The surface that the binder covered on ribose 5-phosphate isomerase B, from the Patescibacteria group, comprised one face of a helix, a neighbouring strand and the loop beyond it. The helix displayed glutamates beside nonpolar side chains, the strand offered backbone groups for hydrogen bonding, and the loop carried a histidine and an asparagine.

Target sequence: MTIFLGSDHAGFKLKEIILEYLVKNGYQVKDLGNHNLSPNDDYPDYAAKAARAVQKNLKSDRGILICGSGQGVCMTANKFKGIRAALGYSIAAAKQSRAHGDSNVLCLPGLGLNQDQAKKIVNAWLKEKFSGEARHKRRLKKIAKIEKSN

Starting minibinder, 89 residues: MSEREELLEKLYKNAPKVAKSGESTSYVKYRRLFKNLEKGKDKKALKYIEEVLEYLRKEGERLFSKSEEDKEVHKDLEKTLERVEKFLR

Backbone model:
């Protein structure tokens, strides 16, 4: 499993903290940028890079994306086929996104979320398994059909 | 510009290439080197540069061998890190 990270300027500091945390915990991580703090960068550039990287191995690989609110990276990543990006504003939201939604991209607010909360959210998201229950599989198939028709 | 500023500029320019070609642990150490050099924490920066240089000398040919451009990046990166080490000693 490779975890791909991406952020704009608003998520840059939190991305560096998450990178260090994940590497310390033995995860294989690739930072897709921005690699330097740049106040005029645009979150879709990094969300797209991460989504395309995850698309290559949808079953195994993950993305973690950060912008100011997490909303922009989440909207952008969800434009990519097979990507199920979820807003990780709490441990419960992140866990449910895995268990019910089989999310493969986690989106975090870079502003207002402290680093200890972010680490807990990321850890919970990475450890939570998809439940595999029939009702959740059915709903994911409906999402995939909508995706194909657009 | 100062030698510290020149070396920081070179490290900035190389960061995307280290992130792309390097392994996770080497990239984290590269980020730590940069931050400590920027803050003037030279003893900590020296520790991280020794670790990055050791790794690069051991694994660099494997990590940066996919093209002539990658090989040039490897040479430039090693040279830059050696300059930082000399500056800090």
């Amino acid at each position: 499993m490779t975890i791909f990270l991406g952020s704009d300027h608003a998520g840059f500091k939190l991305k560096e903290i998450i990178l260090e945390y994940l590497v310390k915990n033995g995860y294989q991580v690739k930072d897709l940028g921005n690699h330097n703090l740049s106040p005029n960068d645009d979150y879709p550039d990094y969300a797209a890079k991460a989504a395309r990287a995850v698309q290559k191995n949808l079953k195994s690989d993950r993305g973690i994306l950060i912008c100011g609110s997490g909303q922009g990276v989440c909207m952008t990543a969800n434009k990519f086929k097979g990507i199920r990006a979820a807003l990780g504003y709490s441990i419960a939201a992140a866990k449910q996104s895995r268990a019910h939604g089989d999310s493969n991209v986690l989106c975090l607010p870079g502003l207002g979320l402290n680093q200890d909360q972010a680490k807990k959210i990321v850890n919970a998201w990475l450890k939570e398994k998809f439940s595999g229950e029939a009702r959740h599989k059915r709903r994911l198939k409906k999402i995939a059909k909508i995706e194909k028709s657009n | 510009m100062s030698e510290r500023e020149e070396l920081l500029e070179k490290l900035y320019k190389n960061a995307p290439k280290v992130a792309k070609s390097g392994e996770s642990t080497s990239y984290v150490k590269y980020r730590r080197l940069f931050k400590n050099l920027e803050k003037g924490k030279d003893k900590k920066a020296l520790k991280y540069i020794e670790e990055v240089l050791e790794y690069l000398r051991k694994e660099g040919e494997r990590l940066f061998s996919k093209s002539e451009e990658d090989k040039e990046v490897h040479k430039d990166l090693e040279k830059t890190l050696e300059r930082v080490e000399k500056f800090l000693r």

Every structure and binding outcome described here was predicted by computation, and none was measured.

At the start, the binder's first helix laid Y12 against target N36, and P16 and A19 against target H35. Binder K20 and the loop residue G22 made backbone hydrogen bonds to target K30. From the second helix, S24, T25, Y27 and V28 covered the area around target L19 and V23, while binder R31, R32 and K35 paired with target E16 or E20. Each design below applied changes to the best binder so far, called the incumbent, and was compared with it.

## Design 1: S24W

The change S24W, in the binder's second helix, was predicted to be very harmful. Serine had rested against target V23 and V29 and hydrogen-bonded to the V29 backbone. With tryptophan, the binder could not be placed reliably. A large indole probably could not fit where a small hydroxyl had approached the strand.

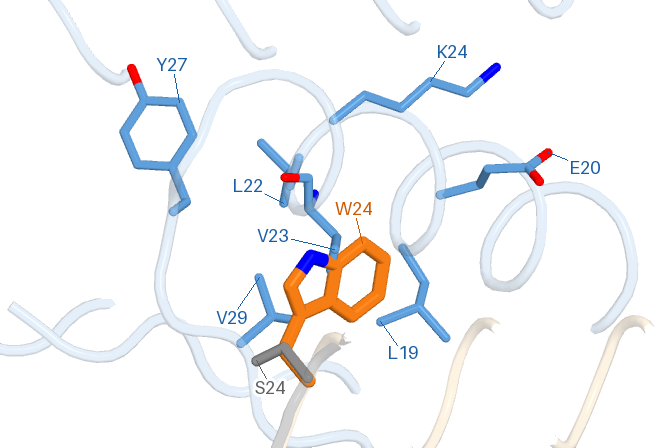
S24W laid onto the earlier design's pose near target V23 and V29, with the old side chain gray, the new one orange and target residues blue. Throughout, dashed lines are the polar contacts of just the one model drawn; some don't hold up in repeat predictions, and the text doesn't count them.

## Design 2: P16N, S24Q and R32Y

Together, P16N, S24Q and R32Y were predicted to do severe harm. Proline had touched target H35, serine had bonded to the target strand, and arginine had formed a salt bridge with target E20. No dependable bound arrangement emerged, and with the loop, strand and helix contacts all altered at once, no single change could be blamed.

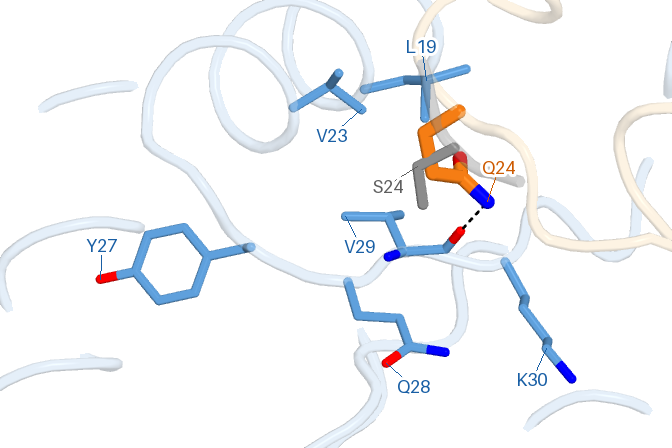
S24Q beside target V23, Q28 and V29.

## Design 3: V28Y

V28Y was predicted to be strongly harmful. The valine, on the second helix, had nestled among target L19, E20 and V23, whereas the tyrosine variant had no well-defined position on the target. The space between the two helices may have been too shallow for a long aromatic side chain.

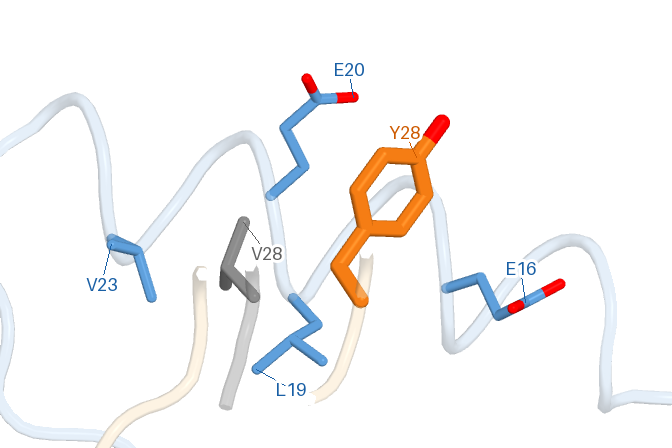
V28Y among target E16, L19, E20 and V23.

## Design 4: G22E, V28W and R31H

The prediction for G22E, V28W and R31H was again very harmful. Binder R31 had formed a salt bridge with target E16 and reached the backbone of target H35, tasks for which a shorter, mostly neutral histidine seemed poorly suited. Tryptophan added bulk facing the target helix, and glutamate added charge to the binder's loop. The resulting complex was too uncertain to separate these effects.

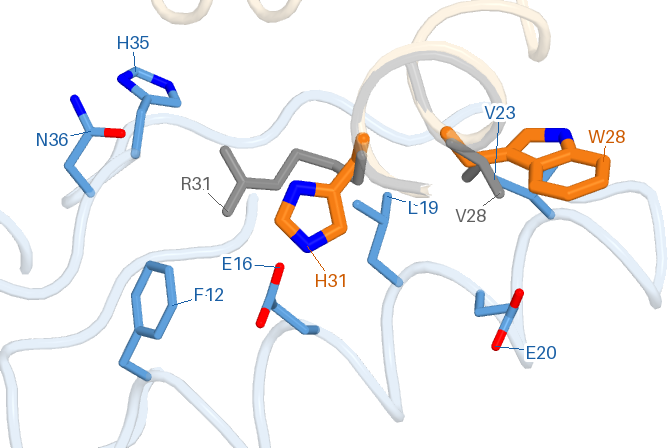
R31H and V28W laid onto the earlier design's pose near target E16, L19, V23 and H35.

## Design 5: T25M

T25M was predicted to be harmful, though less so than the preceding changes. Threonine had leaned on target V23 from early in the second helix. Methionine offered more nonpolar surface, yet left the binder's placement in doubt, perhaps because a compact side chain suited this spot better than a long, flexible one.

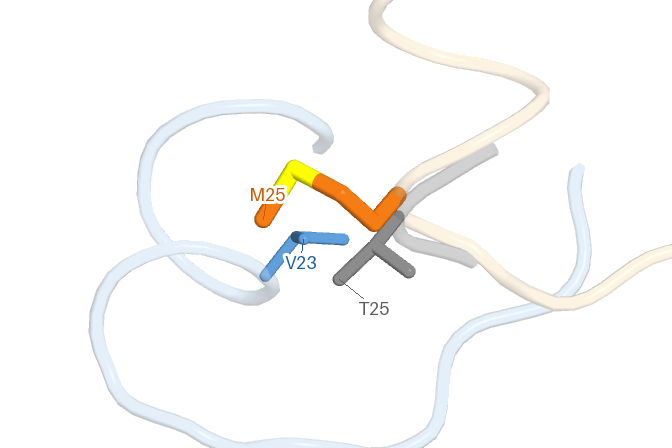
T25M next to target V23.

## Design 6: G22F

In the loop between the binder's first two helices, G22F was predicted to be very helpful. Phenylalanine kept the backbone hydrogen bond that glycine had made to target K30, and elsewhere binder K35 gained a salt bridge with target E20. The ring acquired no target contact of its own, so the benefit may have been indirect, arising from the shape or packing of the loop. This design became the incumbent, carrying F22 forward.

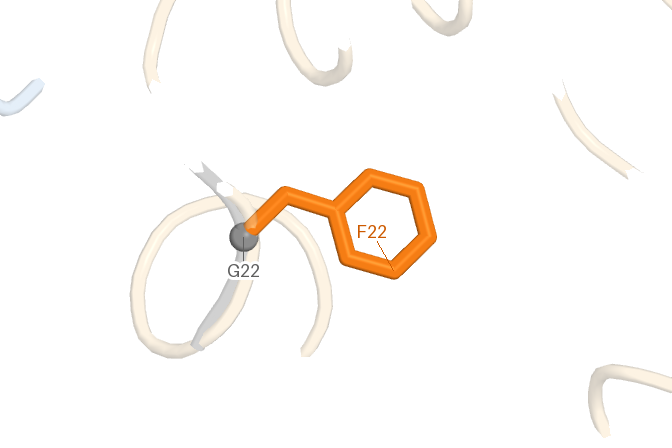
G22F, with no target residue close enough to be drawn.

## Design 7: K20E

Reversing a charge on the first helix with K20E was predicted to be harmless, but brought no gain. Both residues bonded to target K30 through the backbone, an interaction that needs no particular side chain, which probably explained the tolerance. The incumbent kept its lysine.

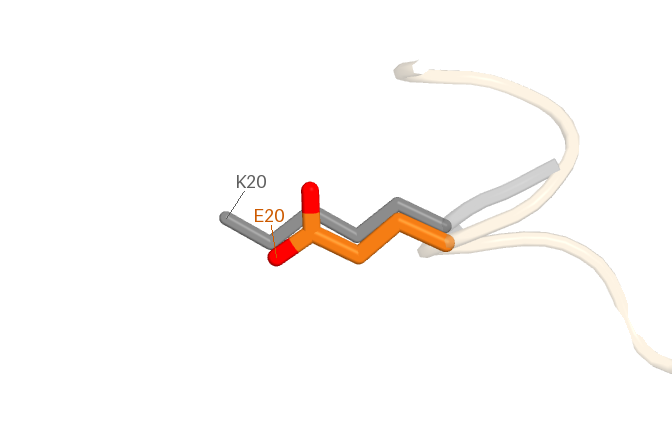
K20E, with no target residue near enough to appear.

## Design 8: Y12I, K20R and Y27F

Great harm was predicted when Y12I, K20R and Y27F were combined. In the incumbent, binder Y27 lay against target L19 and D31 and hydrogen-bonded to D31; phenylalanine lacked the hydroxyl for that bond. The other changes replaced the tyrosine touching target N36 and the lysine whose backbone met target K30. No trustworthy complex was obtained, so the missing hydroxyl remained only one possible cause.

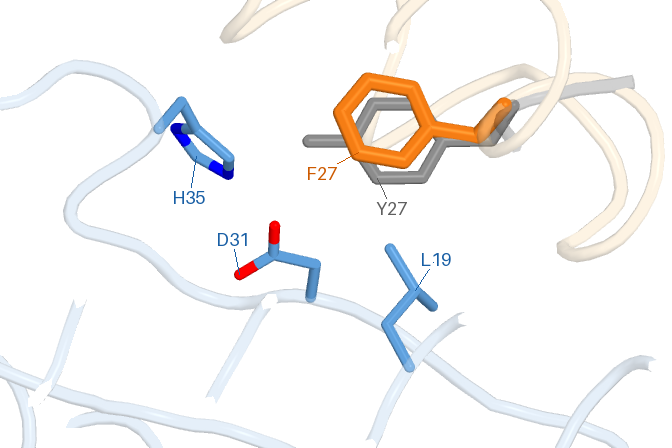
Y27F laid onto the earlier design's pose beside target L19, D31 and H35.

## Design 9: A19G

A19G removed just a methyl group from the first helix and was predicted to be highly harmful. Alanine had pressed against target H35, while glycine lost that contact and only grazed target K30 and D31. The methyl probably filled a small space beside the histidine, and glycine's flexibility may also have loosened the helix.

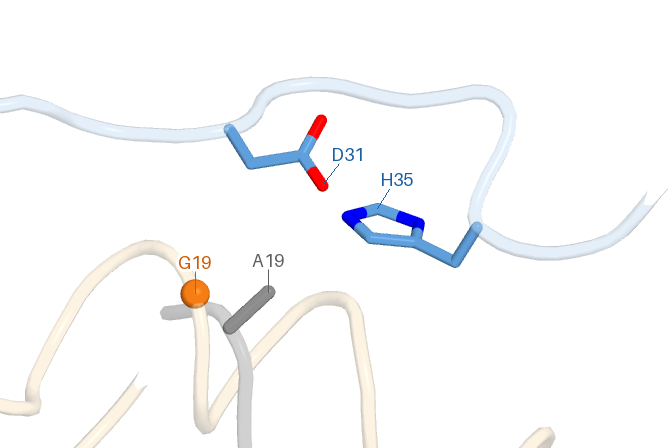
A19G near target D31 and H35.

## Design 10: A15M, S24Q and T25E

As a set, A15M, S24Q and T25E were predicted to be very harmful. Binder A15 had only brushed target H35 and N36, while binder S24 and T25 had both met target V23. Every replacement was longer, and the binder found no convincing position. Crowding at 24 or 25 would agree with the earlier designs, although this one isolated neither.

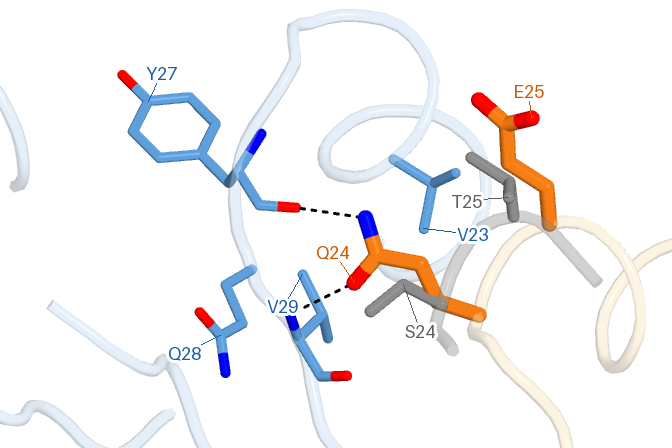
S24Q and T25E beside target V23, Y27, Q28 and V29.

## Design 11: R31N

On its own, R31N was predicted to be severely harmful. Asparagine made only glancing contact with target L19, giving up arginine's salt bridge to target E16 and its hydrogen bond to the target H35 backbone. Binder S24 came to rest against target V29 but lost both its bond to that backbone and its contact with target V23, and binder K35 parted from target E20. Arginine's reach and charge thus appeared to help seat the whole second helix.

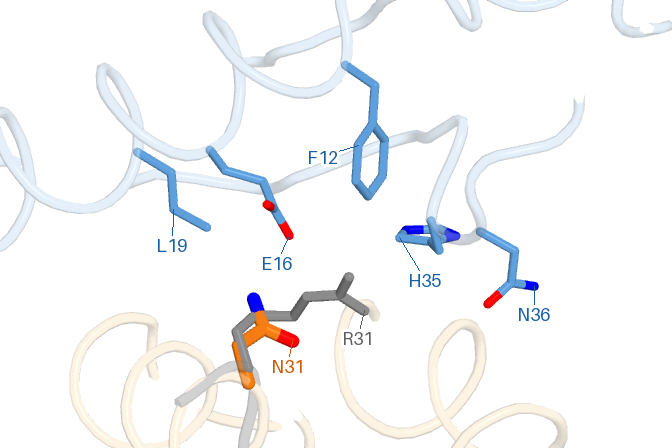
R31N with target E16, L19 and H35.

## Design 12: F22N, Y27L and V28L

F22N, Y27L and V28L together carried a prediction of serious harm. They removed the loop's aromatic ring, took away the tyrosine that bonded to target D31, and lengthened the side chain facing target L19, E20 and V23. The bound geometry was unresolved, leaving the share of each change unknown.

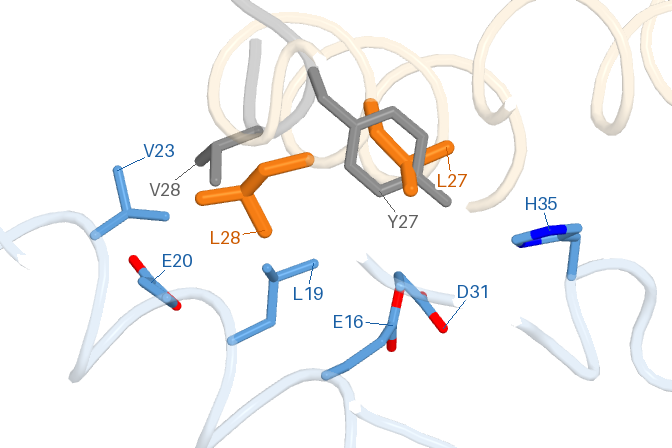
V28L and Y27L near target L19, E20, V23 and D31.

## Design 13: I49A

I49A, in the third helix, was predicted to be essentially harmless. Neither residue made steady contact with the target. Binder K35 lost its salt bridge to target E16 at no evident cost, suggesting that this pairing was dispensable here. With nothing gained, the incumbent stood.

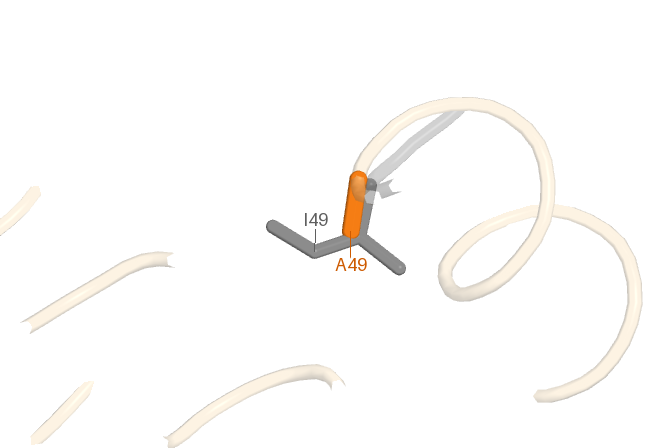
I49A, with no target residue close enough to be shown.

## Design 14: K20E, S21N and I49A

The combination of K20E, S21N and I49A was predicted to be helpful. Binder position 20 kept its backbone bond to target K30, and positions 21 and 49 had no steady target contact before or after, so the contacts did not explain the gain. K20E and I49A had each been neutral alone, which pointed to S21N, at the end of the first helix, or to a joint effect. All three passed into the new incumbent.

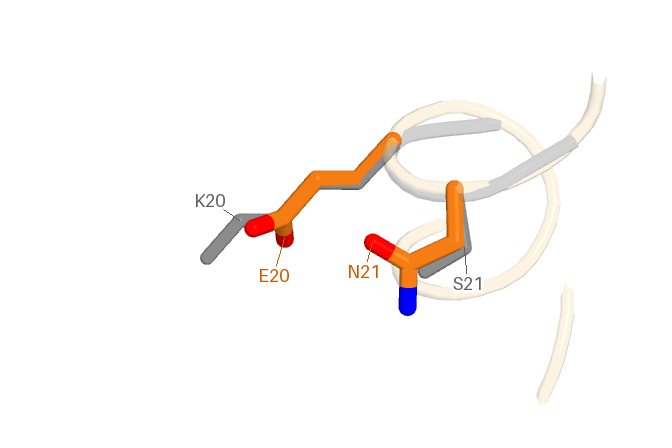
K20E and S21N, with no target residue near enough to be drawn.

## Design 15: Y12S, F22Q and R32Y

Y12S, F22Q and R32Y were jointly predicted to be harmful. Serine kept the backbone bond to target N36 but traded tyrosine's packing for further hydrogen bonding, and glutamine preserved the backbone bond to target K30. At binder position 32, the salt bridge with target E20 gave way to a hydrogen bond and packing, while binder V28 lost touch with that glutamate. Losing the charge pair or either original ring could have contributed.

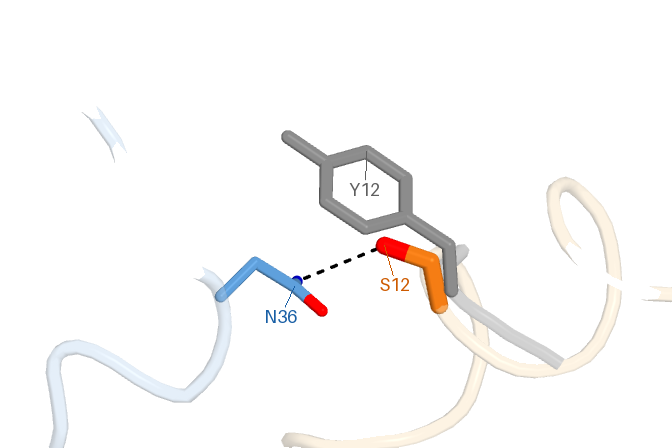
Y12S beside target N36.

## Design 16: A15L, A19E and R31Q

A very harmful effect was predicted for A15L, A19E and R31Q. The two alanines had lain near target H35, with A19 packed against it, and the arginine had linked target E16 to the H35 backbone. The variant could not be positioned with confidence. Crowding at the loop, a new acid near target D31 and the lost positive charge were all plausible causes.

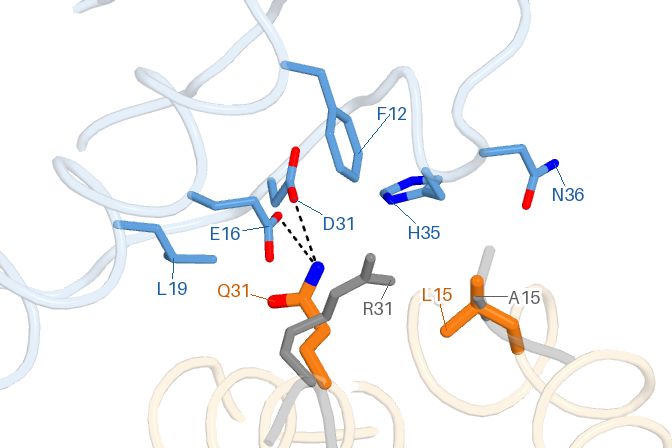
R31Q and A15L near target E16, H35 and N36.

## Design 17: V28A

Trimming the second helix with V28A was predicted to be harmless, with no clear shift either way. Alanine still touched target V23 but no longer reached target L19 or E20. Binder S24 also lost contact with target V23, and binder K35 its salt bridge to target E20. Set beside V28Y, this suggested that the site tolerated a gap far better than extra bulk. Valine stayed in the incumbent.

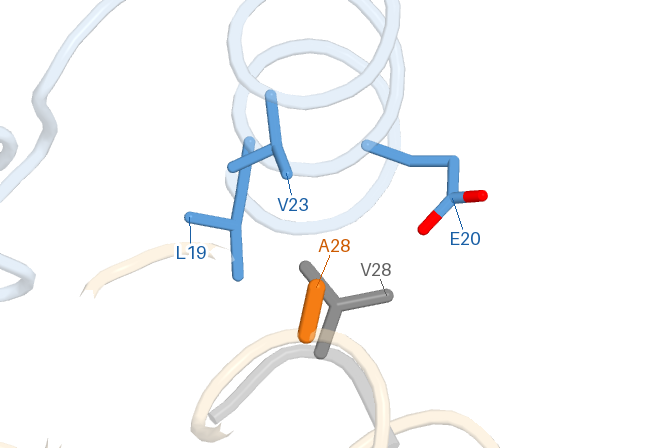
V28A facing target L19, E20 and V23.

## Design 18: F22Y

Adding a hydroxyl to the loop's ring through F22Y was predicted to be harmful. Tyrosine only skimmed target K30, without phenylalanine's backbone hydrogen bond, and the salt bridge between binder K35 and target E20 disappeared. The more polar ring may have settled differently and shifted the loop.

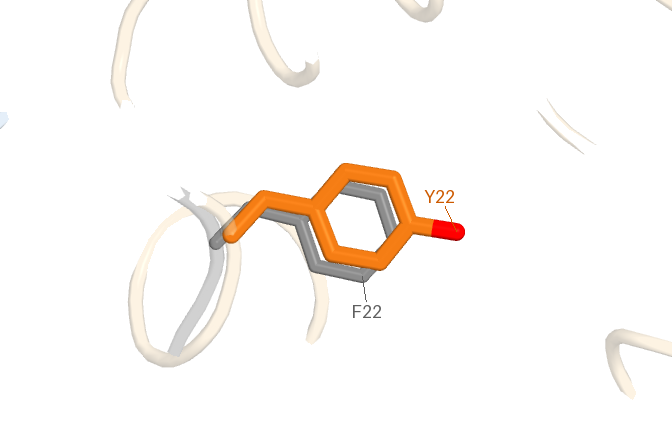
F22Y, with no target residue close enough to appear.

## Design 19: Y12K

Y12K, on the first helix, was predicted to be helpful. Lysine kept both the backbone hydrogen bond and the packing that tyrosine had made with target N36, so the contacts offered no explanation. Its methylene chain may have stood in for the ring while its charge complemented a generally acidic site. This design became the incumbent.

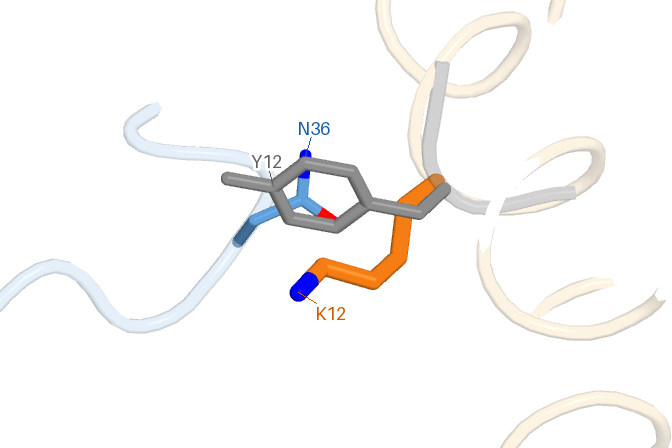
Y12K next to target N36.

## What the target favored

Design 19 was the best overall and was predicted to bind far better than the start. It carried Y12K, K20E, S21N, G22F and I49A.

Final sequence: MSEREELLEKLKKNAPKVAENFESTSYVKYRRLFKNLEKGKDKKALKYAEEVLEYLRKEGERLFSKSEEDKEVHKDLEKTLERVEKFLR

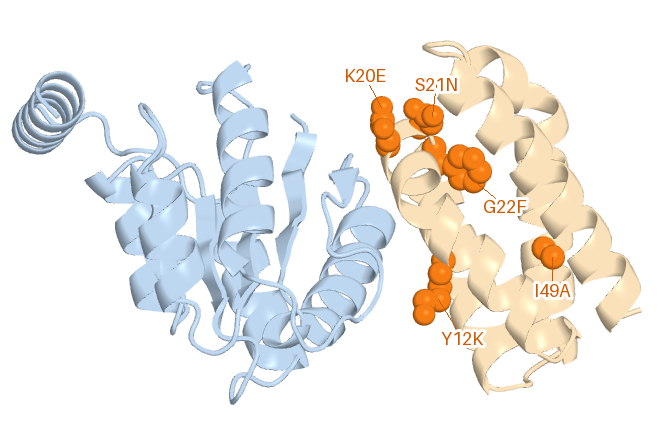
The whole final complex, with the target pale blue, the binder pale orange and the side chains that differ from the start as orange spheres.

The predictions favored compact side chains against the target's helix and strand: serine at binder position 24, threonine at 25, and valine or alanine at 28. Around these, they favored alanine at 19 against target H35 and arginine at 31 spanning target E16 and the H35 backbone. Binder P16 against target H35, binder Y27 bonded to target D31, and binder R32 and K35 facing the target's glutamates all remained, although none was changed alone.

Target K30 and N36 were held largely through the binder's backbone. There, position 20 accepted either charge, position 12 did better with lysine than tyrosine, and position 22 preferred phenylalanine to glycine or tyrosine. The changes to avoid, by these predictions, were added bulk at 24, 25 or 28, removal of the methyl at 19, and a shorter, uncharged side chain at 31.